Interviewer: What is the target, and where does the binder sit?

Designer: It is the DNA-binding protein HU from Rhodobacterales, possibly a single domain of it. An 87-residue helical minibinder covers a largely hydrophobic surface formed by its helices and strands. The structures are computed, and every effect on binding is a judgment from a prediction of the interface, with nothing measured.

Interviewer: The target sequence is: MTKAELIRAVAEETGQSQDAIEKTLAALTNKIIQTVKNGNDVTLSGFGTFKRKENSARKGRNPATGEAIDIAASSSLSFKQAQAVKDELNA

The starting binder is: SAMQELIVKMNAYFAALFRIEAEEMRHEDPEYHKDGLDIFKSLVDTLKENAGIAKGEIAEKFQKLYEENLADYEKMDAADAADAAHH

The two are predicted to dock like this:
């Protein structure tokens, strides 16, 4: 699905102009990313939650050399779908 | 069912949304690009999970969406790796 196809589809379904939809989708995405990056969740009830996932520090190995290495703690942004979605799909 | 078709559409739209926004910012805001790409990958993983849960035509729709969006993700990931190799 292209950007133009997404914008046209949403504009047709809402009766809004394509320009208004383009601005709205960009603002929505930016707000979700910034909110989640700051450590707050964004939950769409009955669909899922955008959240910041913390990855603990751990030990590993360099596969090329076999040398033990330390893997630093990190974070990533993620989406986790609601159980209600899984239940509906399996119905 | 109409509810299952809606779930397919919502997954497709959110995956496309985060892919598009990540692609647009690849050079202009690399941190935003990475953040968007993380979410996109998580949405791609969700499509695969749903293909394994759903049945019949709905499962086929999720599988097709998964394959298409995984290809898009791998293309962006390869492009990012190529850019990093220039440094």

What happens with the mutant I58M/F62L?

Designer: Both positions are in binder helix 3, where Phe62 rests against target Leu89 and Ile58 only grazes it. The pair is predicted to be neutral. Met58 and Leu62 each brush Leu89, which suggests that an aromatic ring is dispensable here. The starting binder remains the best design so far.

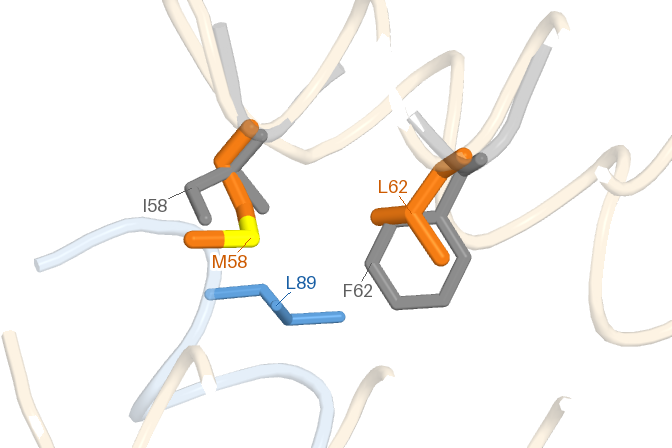
I58M/F62L beside target Leu89, with old side chains gray, new ones orange and target residues blue. Dashes in these pictures mark polar contacts in a single prediction; a bond that most other predictions lack is treated as absent in the text.

Interviewer: And E49D/F62Q?

Designer: Glu49, in binder helix 2, hydrogen-bonds to target Gln81 and forms a salt bridge with Lys86, while binder Phe62 meets target Leu89. Predicted binding is about the same. The shorter Asp49 has no steady contact and Gln62 hardly reaches Leu89, so the original interactions may contribute little.

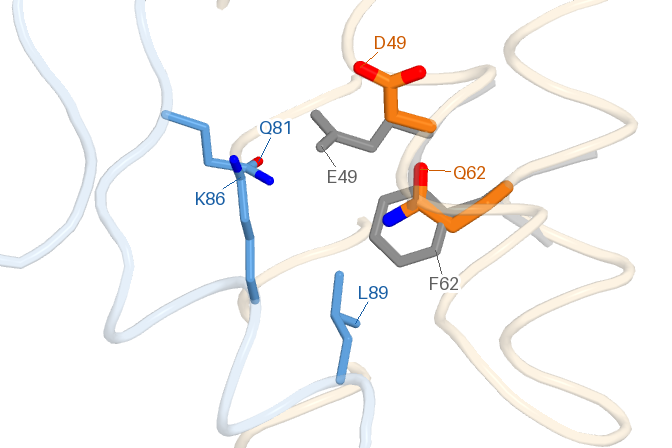
E49D/F62Q with target Gln81, Lys86 and Leu89.

Interviewer: Binder Asp38, in helix 2, lies against target Leu77. What does D38L do?

Designer: It is predicted to be harmless, but brings no gain. Leu38 only skims target Ser76 and Leu77, so it probably buries too little of its hydrophobic surface to help.

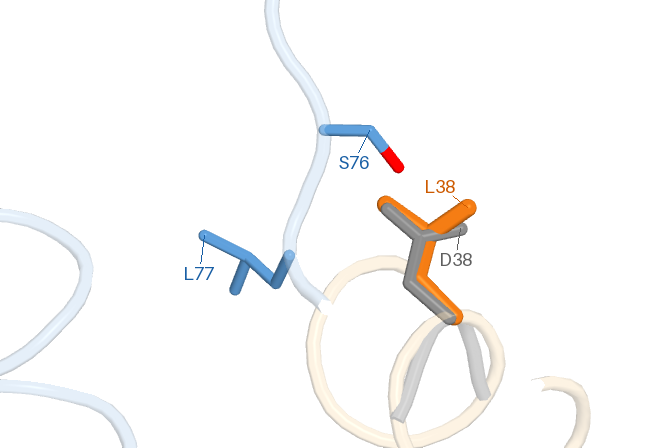
D38L near target Ser76 and Leu77.

Interviewer: What about N50R/K55E?

Designer: Asn50, in binder helix 2, hydrogen-bonds to target Gln81 and touches Leu89. Lys55, in the binder loop that follows, bonds to the backbone of target Asn90. The mutant is computed to be unfavorable. Arg50 keeps both partners and adds target Val85 and the Phe47 backbone, but Glu55 has no steady contact, and binder Ile7 and Ala54 come off Leu89. Either the lost loop bond or the arginine's bulk could be responsible.

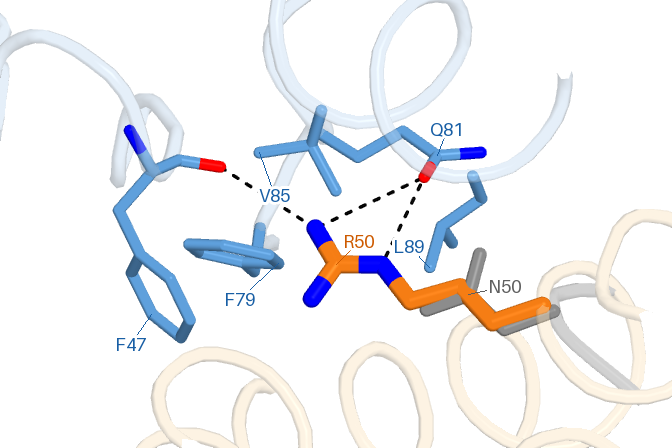
N50R among target Phe47, Phe79, Gln81, Val85 and Leu89.

Interviewer: In binder helix 1, Ile20 leans on target Lys3. How does I20T fare?

Designer: Predicted binding is essentially unchanged. Thr20 still meets Lys3, which gains a salt bridge with binder Glu21. A smaller, more polar side chain seems acceptable beside this charged residue.

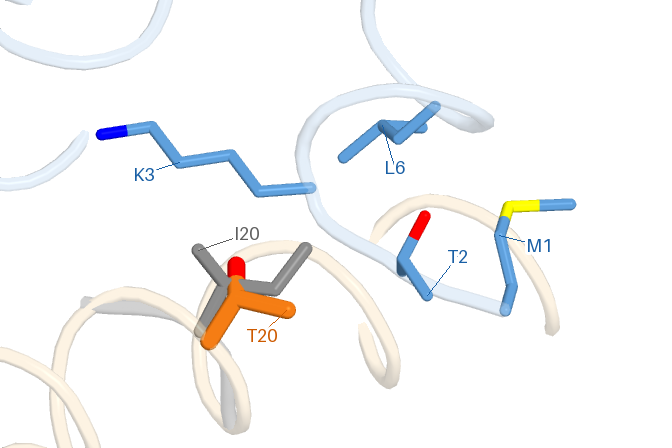
I20T with target Met1, Thr2, Lys3 and Leu6.

Interviewer: What comes of K9R/K55M?

Designer: Lys9, in binder helix 1, forms a salt bridge with target Glu13, and binder Lys55 bonds to the backbone of target Asn90. The pair is predicted to be strongly deleterious. The binder can no longer be placed reliably on the target, so there are no new contacts to interpret. Methionine's side chain cannot donate lysine's hydrogen bond, which is one possible cause.

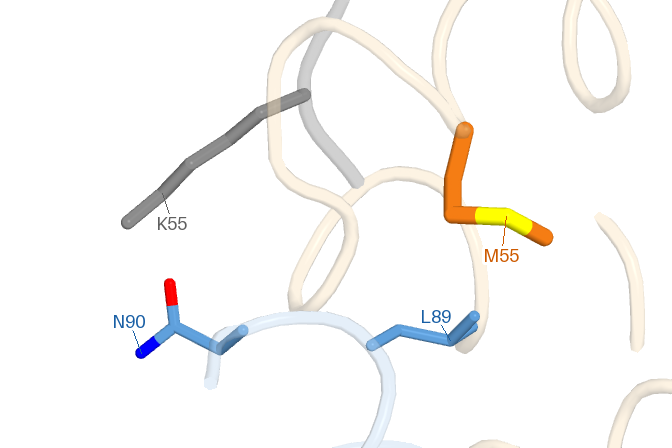
K55M near target Leu89 and Asn90, with the mutant laid onto the earlier design's pose.

Interviewer: And R19Y/K55M?

Designer: Along with the same loop lysine, this replaces Arg19 in binder helix 1, which hydrogen-bonds to the backbone of target Met1. Predicted binding is far weaker, and the binder's placement is again uncertain. Every mutant lacking Lys55 loses ground, which points to it as an anchor, although each also carries another edit.

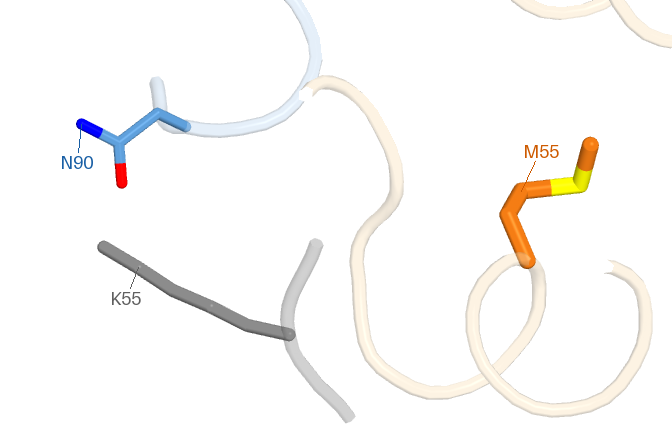
K55M beside target Asn90, with the mutant superimposed on the earlier design's pose.

Interviewer: How does F14L/F62L compare?

Designer: Phe14, in binder helix 1, nestles among target Leu44, Phe47 and Phe50, and binder Phe62 meets target Leu89. By the score, the mutant is level with the best design so far. Leu14 loses Leu44 but keeps both phenylalanines, while Leu62 just grazes Leu89. A smaller hydrophobic residue apparently covers enough of this patch.

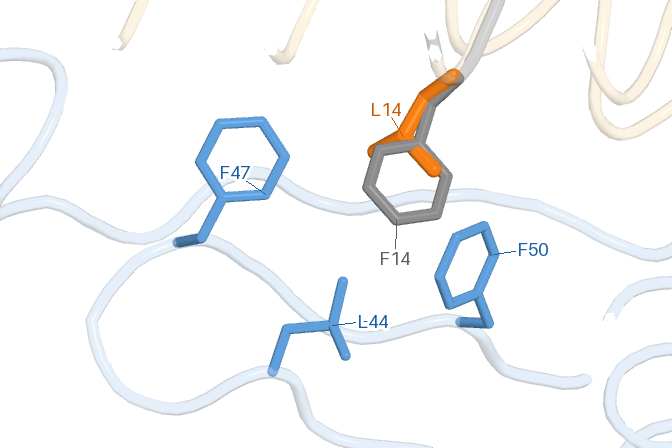
F14L against target Leu44, Phe47 and Phe50.

Interviewer: What about E31I/S42A, both in binder helix 2?

Designer: Glu31 forms a salt bridge with target Lys37. Ser42 lies against target Ser78 and Phe79 and bonds to the Phe79 backbone. The pair is predicted to be neutral. Ile31 scarcely reaches Lys37, and Ala42 keeps both neighbors without the bond, so neither polar interaction looks essential.

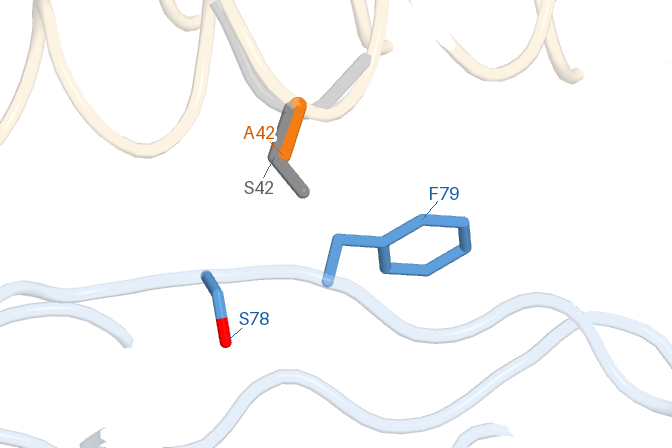
S42A beside target Ser78 and Phe79.

Interviewer: Binder Gly36, also in helix 2, is just within reach of target Ile33. What does G36L do?

Designer: It is computed to be favorable, and this mutant becomes the best design so far. Leu36 settles against Ile33, probably filling space that glycine leaves empty, and leucine also suits a helix better. Nearby, binder Asp38 gains a hydrogen bond to the backbone of target Leu77, and binder Ile39 reaches target Ser78. Binder Glu31 loses its salt bridge with target Lys37.

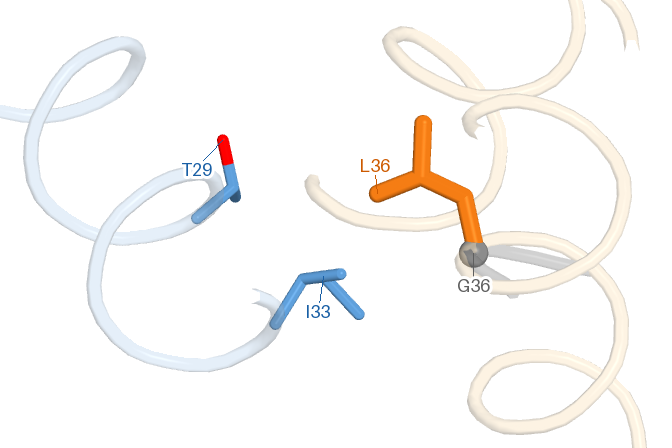
G36L with target Thr29 and Ile33.

Interviewer: With G36L carried forward, what does F14Y/I53Q do?

Designer: Binder Phe14 sits on target Leu44, Phe47 and Phe50, and Ile53, in binder helix 2, touches target Lys86, Leu89 and Asn90. Predicted binding hardly moves. Tyr14 keeps the same partners, Gln53 keeps only Lys86, and binder Glu49 loses its bond to target Gln81. The patch seems to tolerate a hydroxyl, and position 53 a polar residue.

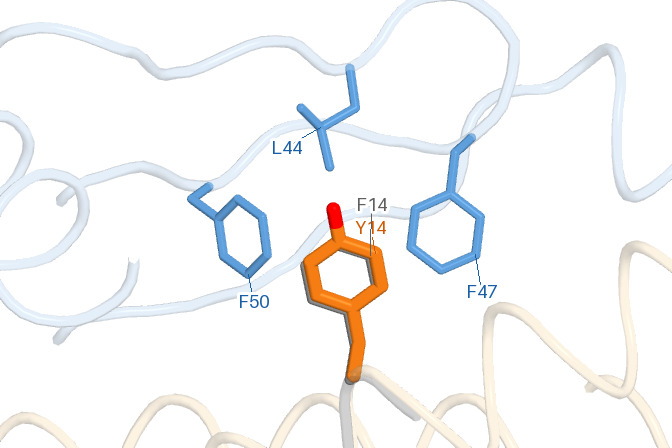
F14Y against target Leu44, Phe47 and Phe50.

Interviewer: Val44, in binder helix 2, makes no lasting contact with the target. What about V44I?

Designer: That edit is predicted to be neutral. Ile44 does not engage the target either, which probably explains why the extra carbon makes no difference.

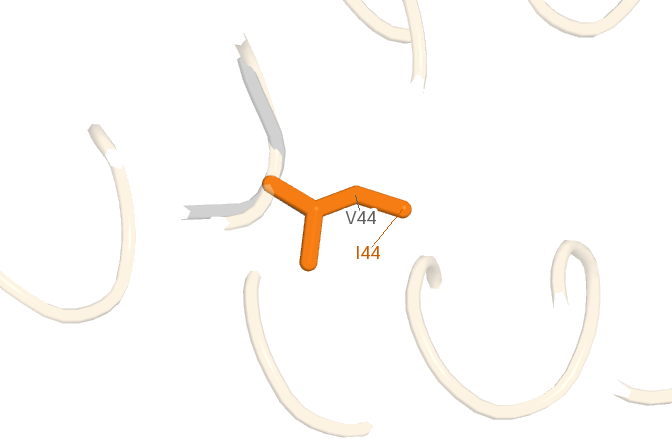
V44I, with no target residue close enough to be drawn.

Interviewer: And I39A, in the same helix?

Designer: Binder Ile39 touches target Phe50, Leu77 and Ser78. With alanine there, predicted binding is weaker. Ala39 retains only Leu77, and neighboring binder Asp38 loses its hold on that residue, backbone bond included. The larger side chain probably fills the space against the target's strands and helps seat this stretch of helix.

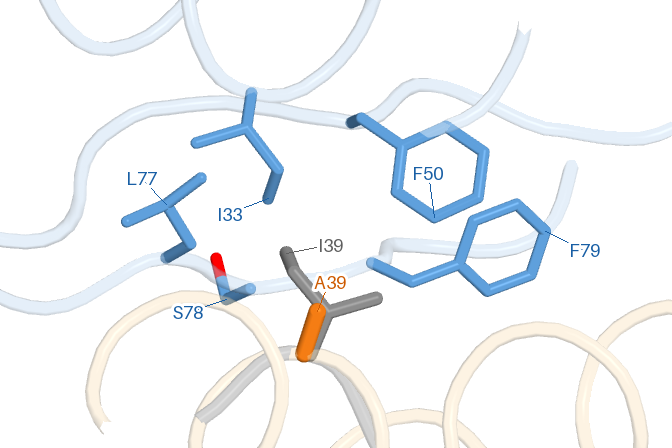
I39A among target Ile33, Phe50, Leu77, Ser78 and Phe79.

Interviewer: How does S1T/Y32D fare?

Designer: Ser1, at the binder's N-terminus, brushes target Glu88. Tyr32, in binder helix 2, lies over target Asn30 and Ile33 and bonds to the Asn30 backbone. The mutant is far inferior by the score. Thr1 still brushes Glu88, but Asp32 trades the tyrosine's contacts for a salt bridge with target Lys37, and binder Asp38 lets go of target Leu77. Losing the tyrosine is the likelier cause, since a short, charged group is poor cover for Ile33, though the edits are not separated.

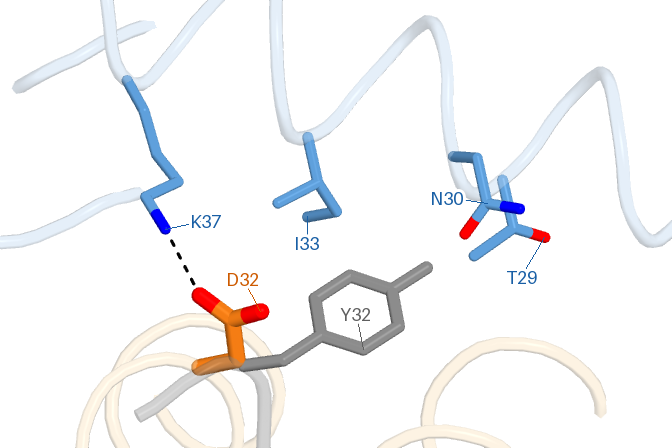
Y32D with target Thr29, Asn30, Ile33 and Lys37.

Interviewer: What happens with F14M/L37K?

Designer: Binder Phe14 occupies the patch of target Leu44, Phe47 and Phe50, while Leu37, in binder helix 2, has no steady target partner. The pair is predicted to be harmless, with no gain. Met14 keeps both phenylalanines and loses Leu44, and Lys37 stays out of the interface. Position 14 again appears to manage without a ring.

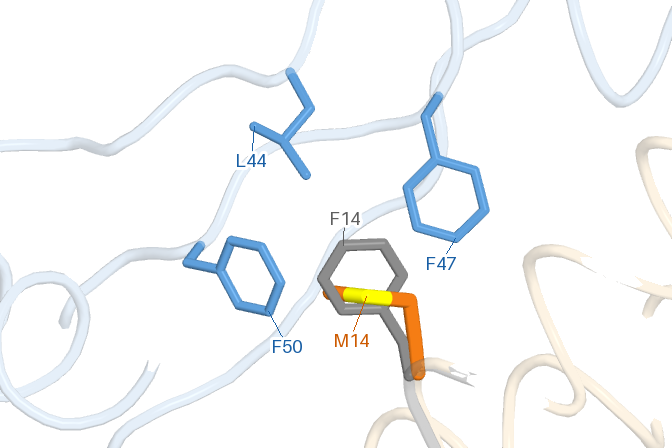
F14M against target Leu44, Phe47 and Phe50.

Interviewer: And F14M/D35L?

Designer: Besides that same phenylalanine, this replaces Asp35 in binder helix 2, which touches target Ile33, Lys37 and Leu77 and forms a salt bridge with Lys37. Predicted binding stays about the same. Leu35 keeps those neighbors without the salt bridge, and Met14 again loses target Leu44. Hydrophobic contact may make up for the missing charge pair.

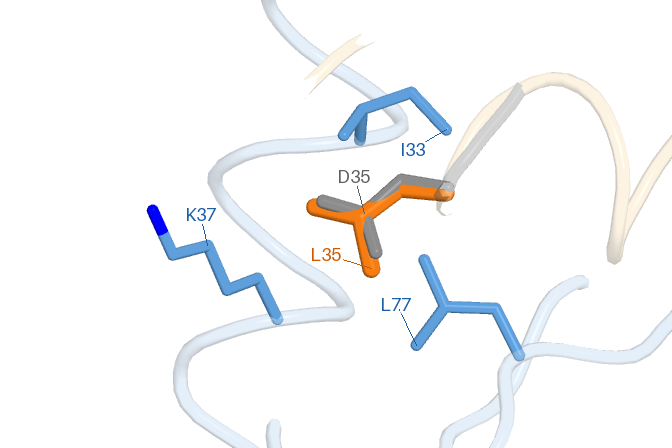
D35L with target Ile33, Lys37 and Leu77.

Interviewer: What about L6Q/D35L?

Designer: Leu6, in binder helix 1, has no steady target contact, while binder Asp35 sits by target Ile33 and Leu77 and pairs with Lys37. This mutant is predicted to be beneficial and becomes the best design so far. Gln6 remains out of contact, and Leu35 meets the same neighbors as the aspartate. Leucine may suit those mostly nonpolar surroundings, and glutamine may suit a spot outside the interface. But D35L brings no gain alongside F14M, and the contacts do not settle why, so neither edit gets the credit alone.

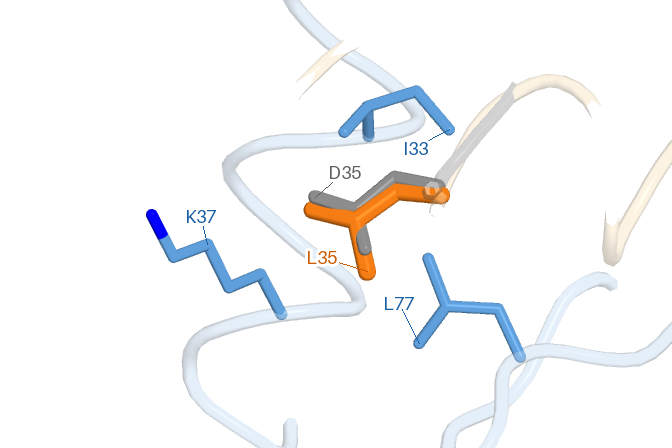
D35L beside target Ile33, Lys37 and Leu77.

Interviewer: On that background, what does D38E/S42D do?

Designer: In binder helix 2, Asp38 bonds to the backbone of target Leu77, and Ser42 to that of target Phe79. The pair is predicted to be neutral. Glu38 and Asp42 preserve both bonds, with Glu38 now leaning on target Ser76 instead of Leu77. The similar hold on the strand may explain the result.

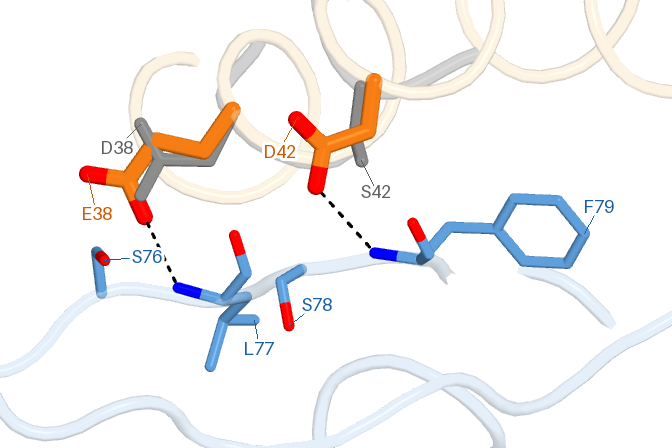
D38E/S42D along target Ser76, Leu77, Ser78 and Phe79.

Interviewer: Which design is best overall?

Designer: The one carrying L6Q/D35L/G36L. Its predicted binding is far stronger than the starting binder's, and its interface is modelled with confidence. Its sequence is: SAMQEQIVKMNAYFAALFRIEAEEMRHEDPEYHKLLLDIFKSLVDTLKENAGIAKGEIAEKFQKLYEENLADYEKMDAADAADAAHH

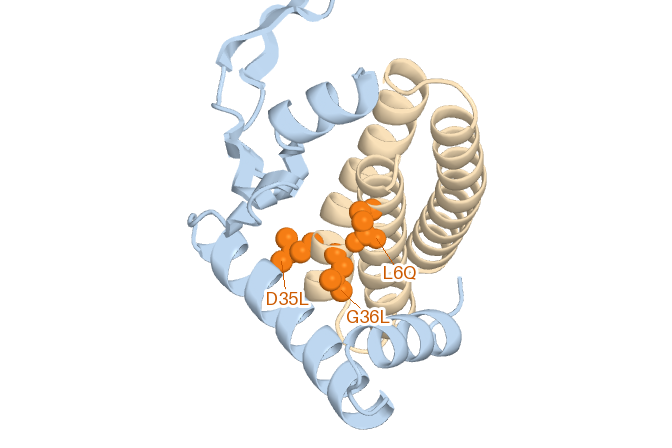
The whole final complex, with the target pale blue, the binder pale orange and the side chains of L6Q/D35L/G36L as orange spheres.

Interviewer: So what does this target want from a binder?

Designer: The predictions favor a hydrophobic face on binder helix 2, with leucine at 36 against target Ile33 and a bulky residue such as isoleucine at 39 against target Phe50 and Leu77. Single edits support both. Leucine at 35 is favored together with glutamine at 6. Paired edits also argue for keeping binder Tyr32 and Lys55, which hydrogen-bond to the target backbone at Asn30 and Asn90 respectively.

Binder position 14 covers target Phe47 and Phe50 with phenylalanine, tyrosine, leucine or methionine, so a sizable, mostly nonpolar side chain seems sufficient. Binder positions 20, 31, 38, 42, 49, 53 and 62 tolerate the changes tried. The predictions advise against shrinking Ile39 to alanine and, less certainly, against putting aspartate at 32 or replacing Lys55.